Engineer: The target is the crossover junction endodeoxyribonuclease RuvC from Anaeromyxobacter dehalogenans.

Target sequence: MIVLGIDPGSRRCGYGVVAREGARLTVVESGVLVPGDLPMAQRLGRILDGLDALIARARPAEASVEAVFSGASPRSALVLGQARGVALAAAARAGLPVFEYAPSEVKLAFTGNGRAGKDQMLRTARMLLGAAPGLSDEADALAIAVCHLARRAFAVPAAGAGRAAAARAAAARLRPSRRDHRGTP

Starting nanobody, numbered sequentially along the chain: EVQLVESGGGLVQPGRSLTLSCAASGFLFHMYAMGWYRQAPGKQRELVAAIYVTETKYADSVKGRFTISRDNAKNSIYLQMNSLRPEDTALYYCAARPVFDDSKIYWGQGTQVTVSS

Co-folded model of the target and the binder:
């Protein structure tokens, strides 16, 4: 399962492509799109082009975007909305299902702290993903992708399936920090 | 060392309420889906409620009566059980599962809930 996380912005747009295979999370690609010192429309166009190229190259199955307005002012919310609109359009045009998460929800899923700051987000990206993001926008985009993968993993019914599936489900629901022998229910 | 310690079980009359608690230690709490399971005598253990971050799941038999909640600062989950019925009588277990890893479920010792006149 490959998810594209996007942290939108007109001057810096963070992206993180994360693959899940069983219990393993792998960063396929991450970074920040920086369109340059240009008028807004041209910056948004470069961000769109960058996201289109990324999607074509990385082939994510779903996109995850932060679903927030700044509560500080309506003008700031509208400016942010323009960058978010580009990210949503890029994903939709590529046929990707788009999922949105509040910032506190992303931070809570990624770090356990809904009010996590930049340092905690960067440390968690290093610890959880082995990533070395140079900018907080990159770490935030990775966290947005991980949040979606985790919510997706939880949404799958834990079917209470047959005993073979229950042994698989018991193994699948929990990994101790070190190997353990099965004591089973 | 993963540990889950349940508390709050007891004997209650039908229609009353009870709150179960589970304190967890020995793992990165936020990376785990937490849940309550129950097992009545002669029956299989069944999921009652589960929680990851803010997302919850409930068995149909308890929807609208039971509420699971989570407090990451206290590494704890809770089960508020309202409008209790005799069929809710069971041994209730706290469970912890890595959200991305299916290799093992950690179980508590269980706490008995008995609903009878």
């Amino acid at each position: 399962m490959i998810v594209l996380g996007i942290d939108p912005g007109s001057r810096r747009c963070g992206y993180g492509v994360v693959a899940r295979e069983g219990a393993r999370l792998t960063v396929v690609e991450s970074g920040v799109l920086v369109p340059g010192d240009l008028p807004m429309a041209q910056r948004l166009g470069r961000i769109l082009d960058g996201l289109d190229a990324l999607i074509a190259r990385a082939r994510p199955a779903e996109a995850s975007v932060e679903a927030v307005f700044s509560g500080a002012s309506p003008r700031s919310a509208l400016v942010l909305g323009q960058a978010r609109g580009v990210a949503l359009a890029a994903a939709a045009r590529a046929g990707l299902p788009v999922f949105e998460y509040a910032p506190s929800e992303v931070k809570l899923a990624f770090t356990g702290n809904g009010r996590a700051g930049k340092d905690q987000m960067l440390r968690t990206a290093r610890m959880l993903l082995g990533a070395a993001p140079g900018l907080s926008d990159e770490a935030d985009a990775l966290a947005i992708a991980v949040c979606h993968l985790a919510r997706r993993a939880f949404a799958v019914p834990a079917a209470g399936a047959g005993r073979a599936a229950a042994a698989r489900a018991a193994a699948a629901r929990l990994r101790p920090s070190r190997r353990d022998h099965r004591g089973t229910p | 060392e993963v540990q889950l310690v349940e508390s709050g079980g007891g004997l209650v009359q039908p229609g009353r309420s009870l709150t179960l608690s589970c304190a967890a230690s020995g793992f990165l709490f936020h990376m785990y889906a937490m849940g309550w399971y129950r097992q009545a005598p002669g029956k299989q253990r069944e999921l009652v409620a589960a929680i990851y971050v803010t997302e919850t799941k409930y068995a149909d038999s308890v929807k609208g009566r039971f509420t699971i909640s989570r407090d990451n600062a206290k590494n704890s989950i809770y089960l508020q059980m309202n409008s209790l019925r005799p069929e809710d009588t069971a041994l209730y277990y706290c469970a912890a599962r890595p959200v991305f890893d299916d290799s093992k479920i950690y179980w508590g010792q269980g706490t008995q809930v008995t609903v009878s006149s």

All structures here, and the effects of every sequence change, are computed predictions rather than measurements.

The first variant of the binder is Ala33Val+Tyr52Phe. Ala33 in CDR1 touches target Phe154, and Tyr52 in CDR2 lies against target Ala150, Arg151 and Phe154. How does it fare?

Analyst: It scores about level with the starting design, which stays the template, the running best on which each variant is built. Both positions keep their partners, and Val33 adds target Leu174. The binder shifts, reaching target Arg173 while its Ala50 and Lys57 leave Phe154, so gains and losses may cancel.

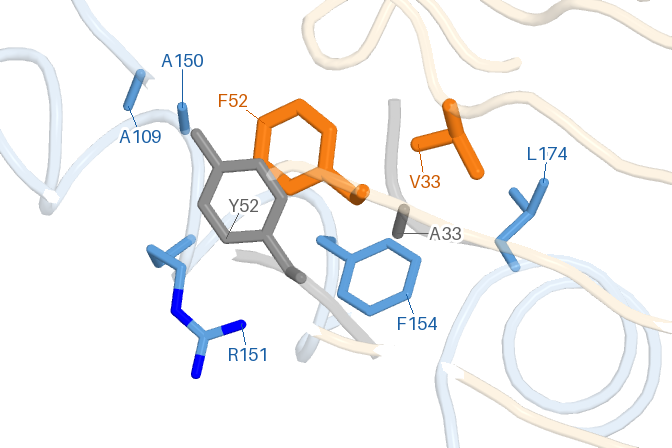
Ala33Val+Tyr52Phe near target Ala150, Arg151, Phe154 and Leu174, with old side chains gray, new ones orange and target residues blue. Only one of the repeated predictions is pictured each time, with dashes for its possible hydrogen bonds; a bond that most other predictions lack is treated as absent in the text.

Engineer: Binder Asp102 in CDR3 has no steady partner on the target. What does Asp102Glu do?

Analyst: The result is essentially a tie, and the template stays. The longer side chain forms a salt bridge with target Arg20, and in a shifted pose binder Glu55 pairs with target Arg173. The contacts don't explain why this brings no gain.

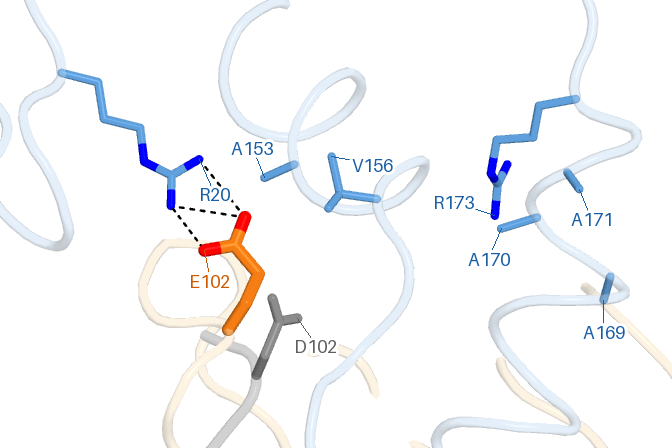
Asp102Glu, with target residues including Arg20, Val156 and Arg173.

Engineer: Lys104, also in CDR3, makes no lasting contact either. And Lys104Phe?

Analyst: That scores below the template. The ring settles against target Ala165, Arg168, Ala169 and Arg173, toward the C-terminus, and binder Lys57 loses its hydrogen bond to the backbone of target Phe154. The new contacts may draw the binder into a less favorable position.

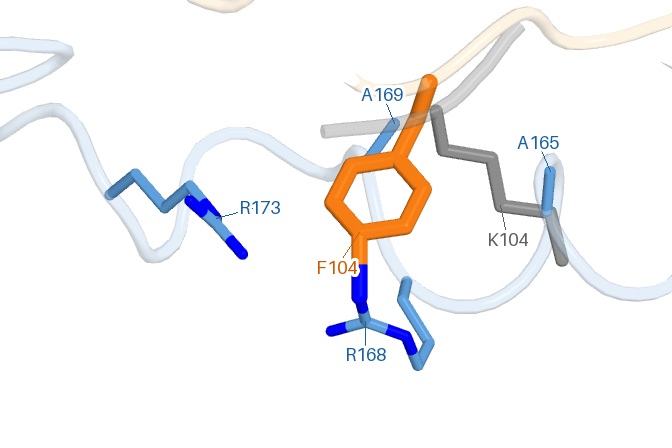
Lys104Phe with target Ala165, Arg168, Ala169 and Arg173, the old binder laid onto the new pose.

Engineer: What if both of those unengaged residues become glutamate, as Asp102Glu+Lys104Glu?

Analyst: The pair scores on a par with the template and is not kept. Glu102 forms a salt bridge with target Arg173, and both glutamates contact target Arg182. The binder moves, and its Ala50 leaves target Phe154. Acidic groups suit this arginine-rich tail, but engaging it seems to add little.

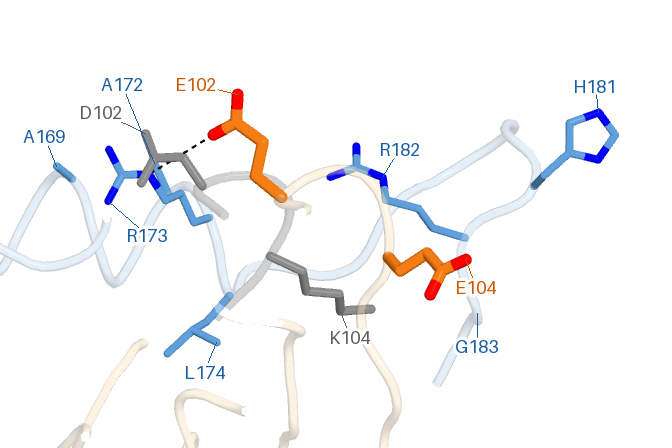
Asp102Glu+Lys104Glu, with target residues including Arg173, Leu174 and Arg182.

Engineer: Tyr32 in CDR1 has no consistent contact with the target. How does Tyr32Asp come out?

Analyst: Far below the template, and the binder can no longer be placed with confidence. Lost target contacts cannot explain that. The ring may support the binding loops, or a charge may be poorly tolerated there.

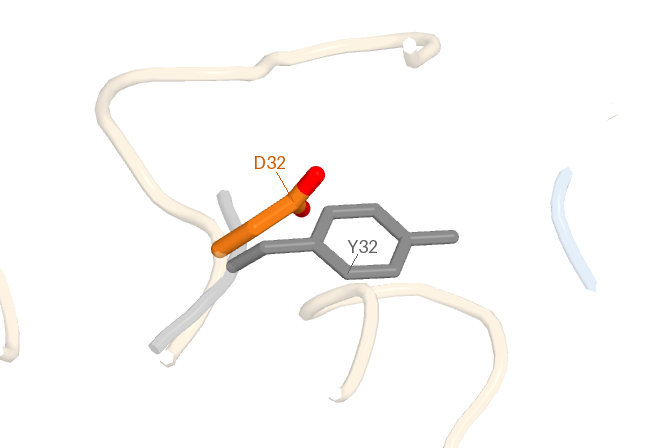
Tyr32Asp, the old binder laid onto the new pose, with no target residue close enough to draw.

Engineer: What about Ile105Thr, at a CDR3 position with no regular target partner?

Analyst: It scores about the same, so the template stands. Threonine finds no partner either, although the pose shifts and binder Val53 meets target Arg151. The interface appears to depend little on this isoleucine.

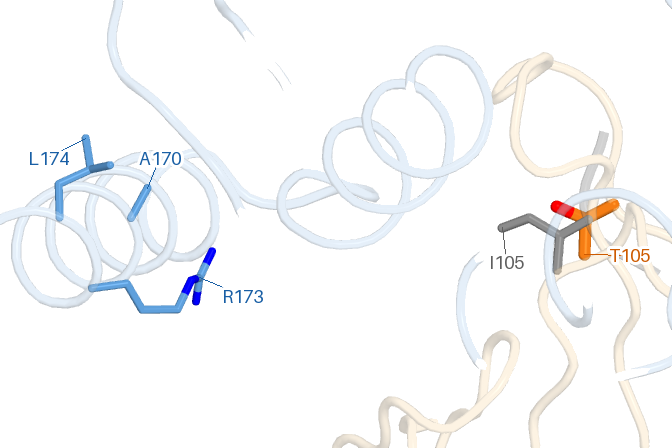
Ile105Thr, with target Ala170, Arg173 and Leu174.

Engineer: Val53 in CDR2 rests on target Leu108 and Ala109, in a helix. What happens with Val53Ala?

Analyst: This variant scores above the template and takes its place. Ala53 keeps Leu108 but gives up Ala109, which binder Tyr52 now touches as the pose adjusts. A smaller side chain probably lets CDR2 sit more comfortably against the helix.

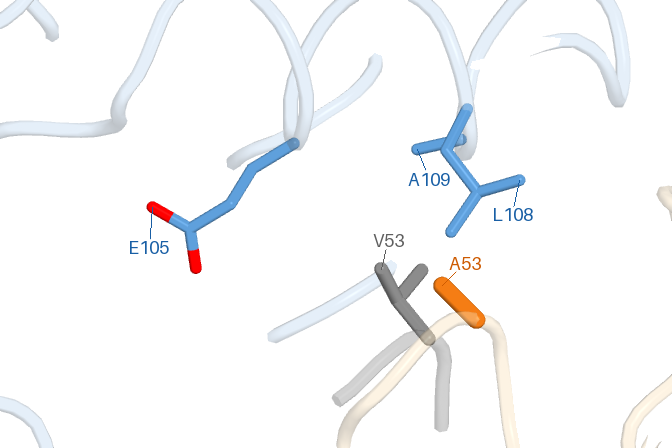
Val53Ala, with target Glu105, Leu108 and Ala109.

Engineer: In this template, binder Tyr52 touches target Ala109, Ala150 and Phe154 and hydrogen-bonds to the Ala109 backbone, while binder Ile105 still has no steady partner. How does Tyr52Phe+Ile105Gln compare?

Analyst: It scores above the template, and both replacements are carried forward with Val53Ala. Phe52 loses the hydrogen bond but keeps the same neighbors, binder Ala53 regains target Ala109, and Gln105 stays unengaged. A plain ring may suit this nonpolar patch, and glutamine may suit an exposed site. Neither is tested alone, so neither can take the credit.

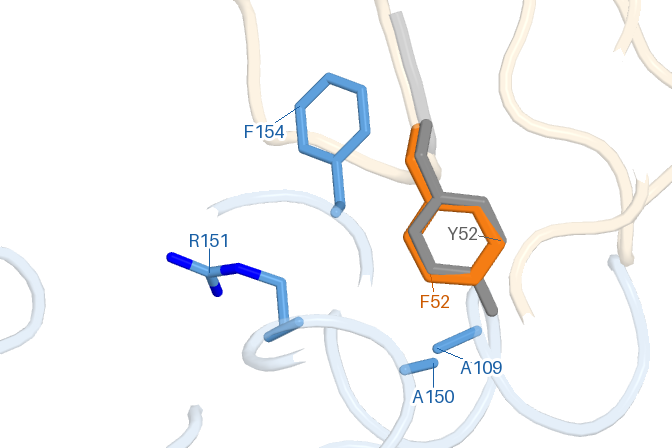
Tyr52Phe, with target Ala109, Ala150, Arg151 and Phe154.

Engineer: Phe100 in CDR3 sits among target Arg20, Ala23, Leu25, Leu149, Ala150 and Ala153, and its backbone hydrogen-bonds to Arg20. What does Phe100Glu give?

Analyst: A variant that scores far below the template, with no reliable placement on the target. The likely reason is that this largely hydrophobic pocket loses the ring that fills it and is offered a charge that is costly to bury.

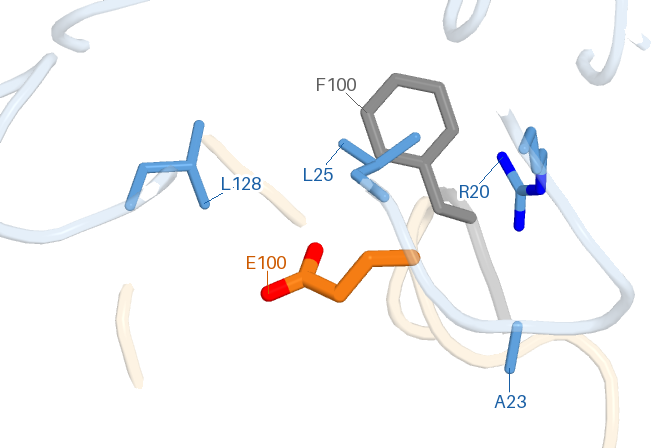
Phe100Glu with target Arg20, Ala23, Leu25 and Leu128, the old binder laid onto the new pose.

Engineer: Binder Asp102 now has a salt bridge with target Arg163. How does Asp102Glu fare on this template?

Analyst: It scores slightly above, and joins the template. The salt bridge moves to target Arg20, which binder Phe100 also contacts, so the extra reach may help secure the pocket's rim. The same replacement made no difference in the starting design, which suggests that its small benefit depends on the surrounding sequence.

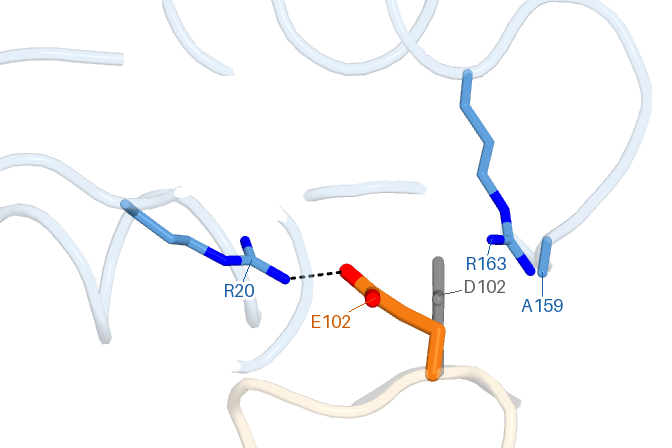
Asp102Glu, with target Arg20, Ala159 and Arg163.

Engineer: Back in CDR1, Ala33 touches target Phe154. What about Ala33Phe?

Analyst: It comes out roughly even with the template, so alanine stays. The ring keeps Phe154 and adds target Ala153, but binder Phe100 loses Ala153 and binder Glu102 loses its bridge to target Arg20. The added bulk seems only to trade one set of contacts for another.

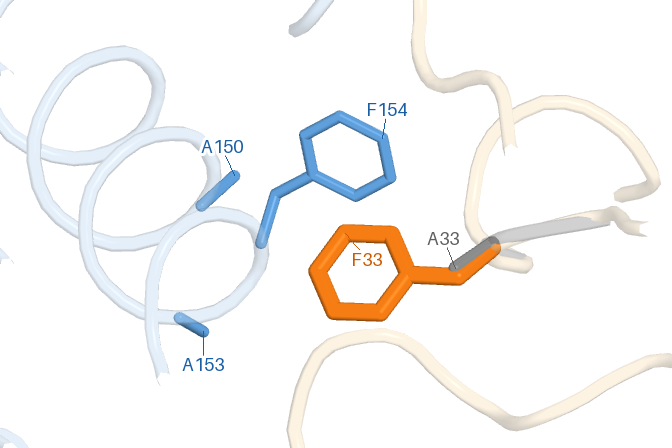
Ala33Phe, with target Ala150, Ala153 and Phe154.

Engineer: Binder Phe100 occupies the same pocket, now touching target Val146 as well. What is the effect of Phe100Ser?

Analyst: The variant falls far below the template. Ser100 retains only target Leu25, touching it and making a hydrogen bond between their backbones. New hydrogen bonds from binder Arg97 to the backbone of target Ala153 and Val156 do not compensate. Since neutral serine fares badly as glutamate does, losing the large hydrophobic ring is probably the shared cause.

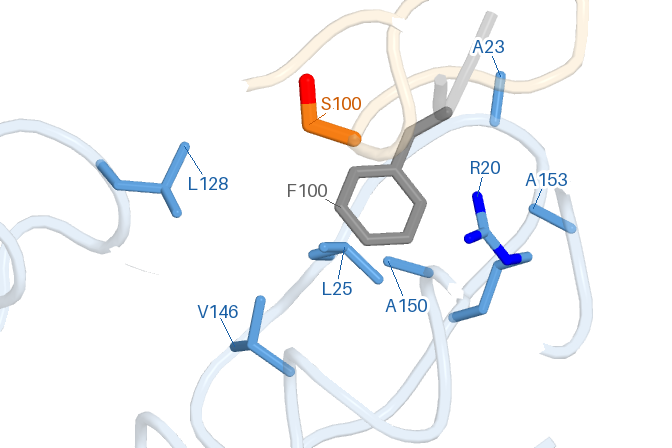
Phe100Ser, with target residues including Arg20, Leu25, Val146 and Ala153.

Engineer: His30 in CDR1 hydrogen-bonds to the backbone of target Phe110 and lies against Thr111 and Gly112. And His30Gln?

Analyst: That one scores below the template. Gln30 keeps the hydrogen bond and both neighbors, and the binder even gains contacts elsewhere, so the contacts don't account for the drop. Perhaps the rigid ring fits this helix end better than a flexible amide.

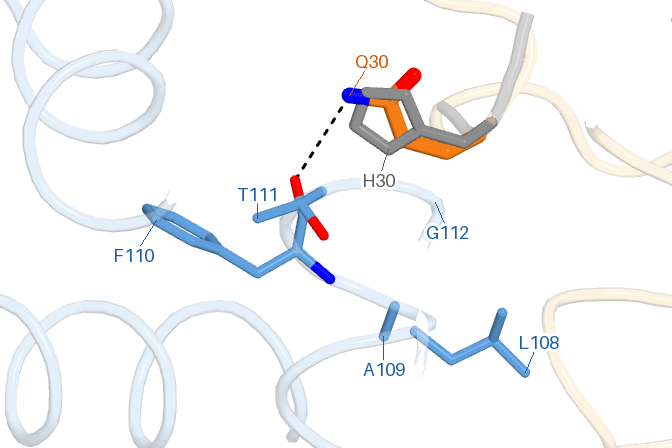
His30Gln, with target residues including Phe110, Thr111 and Gly112.

Engineer: Val99 in CDR3 leans on target Ala150. How does Val99Tyr do?

Analyst: It scores far below the template, and the prediction settles on no trustworthy pose. Tyrosine may be too large for the space against this helix, and could dislodge the binder's neighboring Phe100.

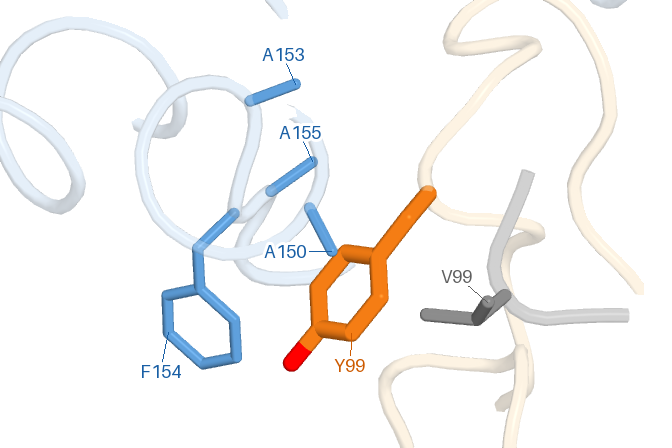
Val99Tyr, with target Ala150, Ala153, Phe154 and Ala155.

Engineer: Which design is best overall?

Analyst: The one carrying Tyr52Phe+Val53Ala+Asp102Glu+Ile105Gln. It scores far above the starting design, and its interface is predicted with confidence.

Final sequence: EVQLVESGGGLVQPGRSLTLSCAASGFLFHMYAMGWYRQAPGKQRELVAAIFATETKYADSVKGRFTISRDNAKNSIYLQMNSLRPEDTALYYCAARPVFDESKQYWGQGTQVTVSS

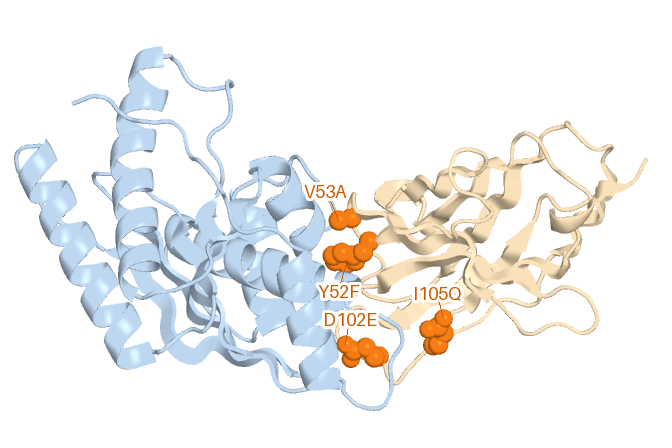
The whole final complex, with the target pale blue, the binder pale orange and the side chains that differ from the start as orange spheres.

Engineer: So what does this target want from a binder?

Analyst: The predictions favor a close hydrophobic fit with polar contacts around it. In CDR3, that means a large nonpolar ring at position 100, between target Leu25 and the helix bearing Val146, Leu149 and Ala150, with a compact valine at 99. In CDR2, they favor a small alanine at 53 against target Leu108 and Ala109, and the best design has phenylalanine at 52, joining binder Ala33 and Ala50 around target Phe154.

At the edges, histidine is preferred to glutamine at binder position 30, and glutamate at 102 can help slightly, probably through target Arg20. The modelled interface also pairs binder Glu55 with target Arg151 and has hydrogen bonds from binder Lys57 and Asn72 to the target backbone, though no variant replaces these.

The predictions argue against a small polar or acidic residue at binder position 100, a bulky ring at 99, and aspartate in place of Tyr32, even though that tyrosine has no steady target contact. They show no reward for extra contacts with the target's C-terminal tail.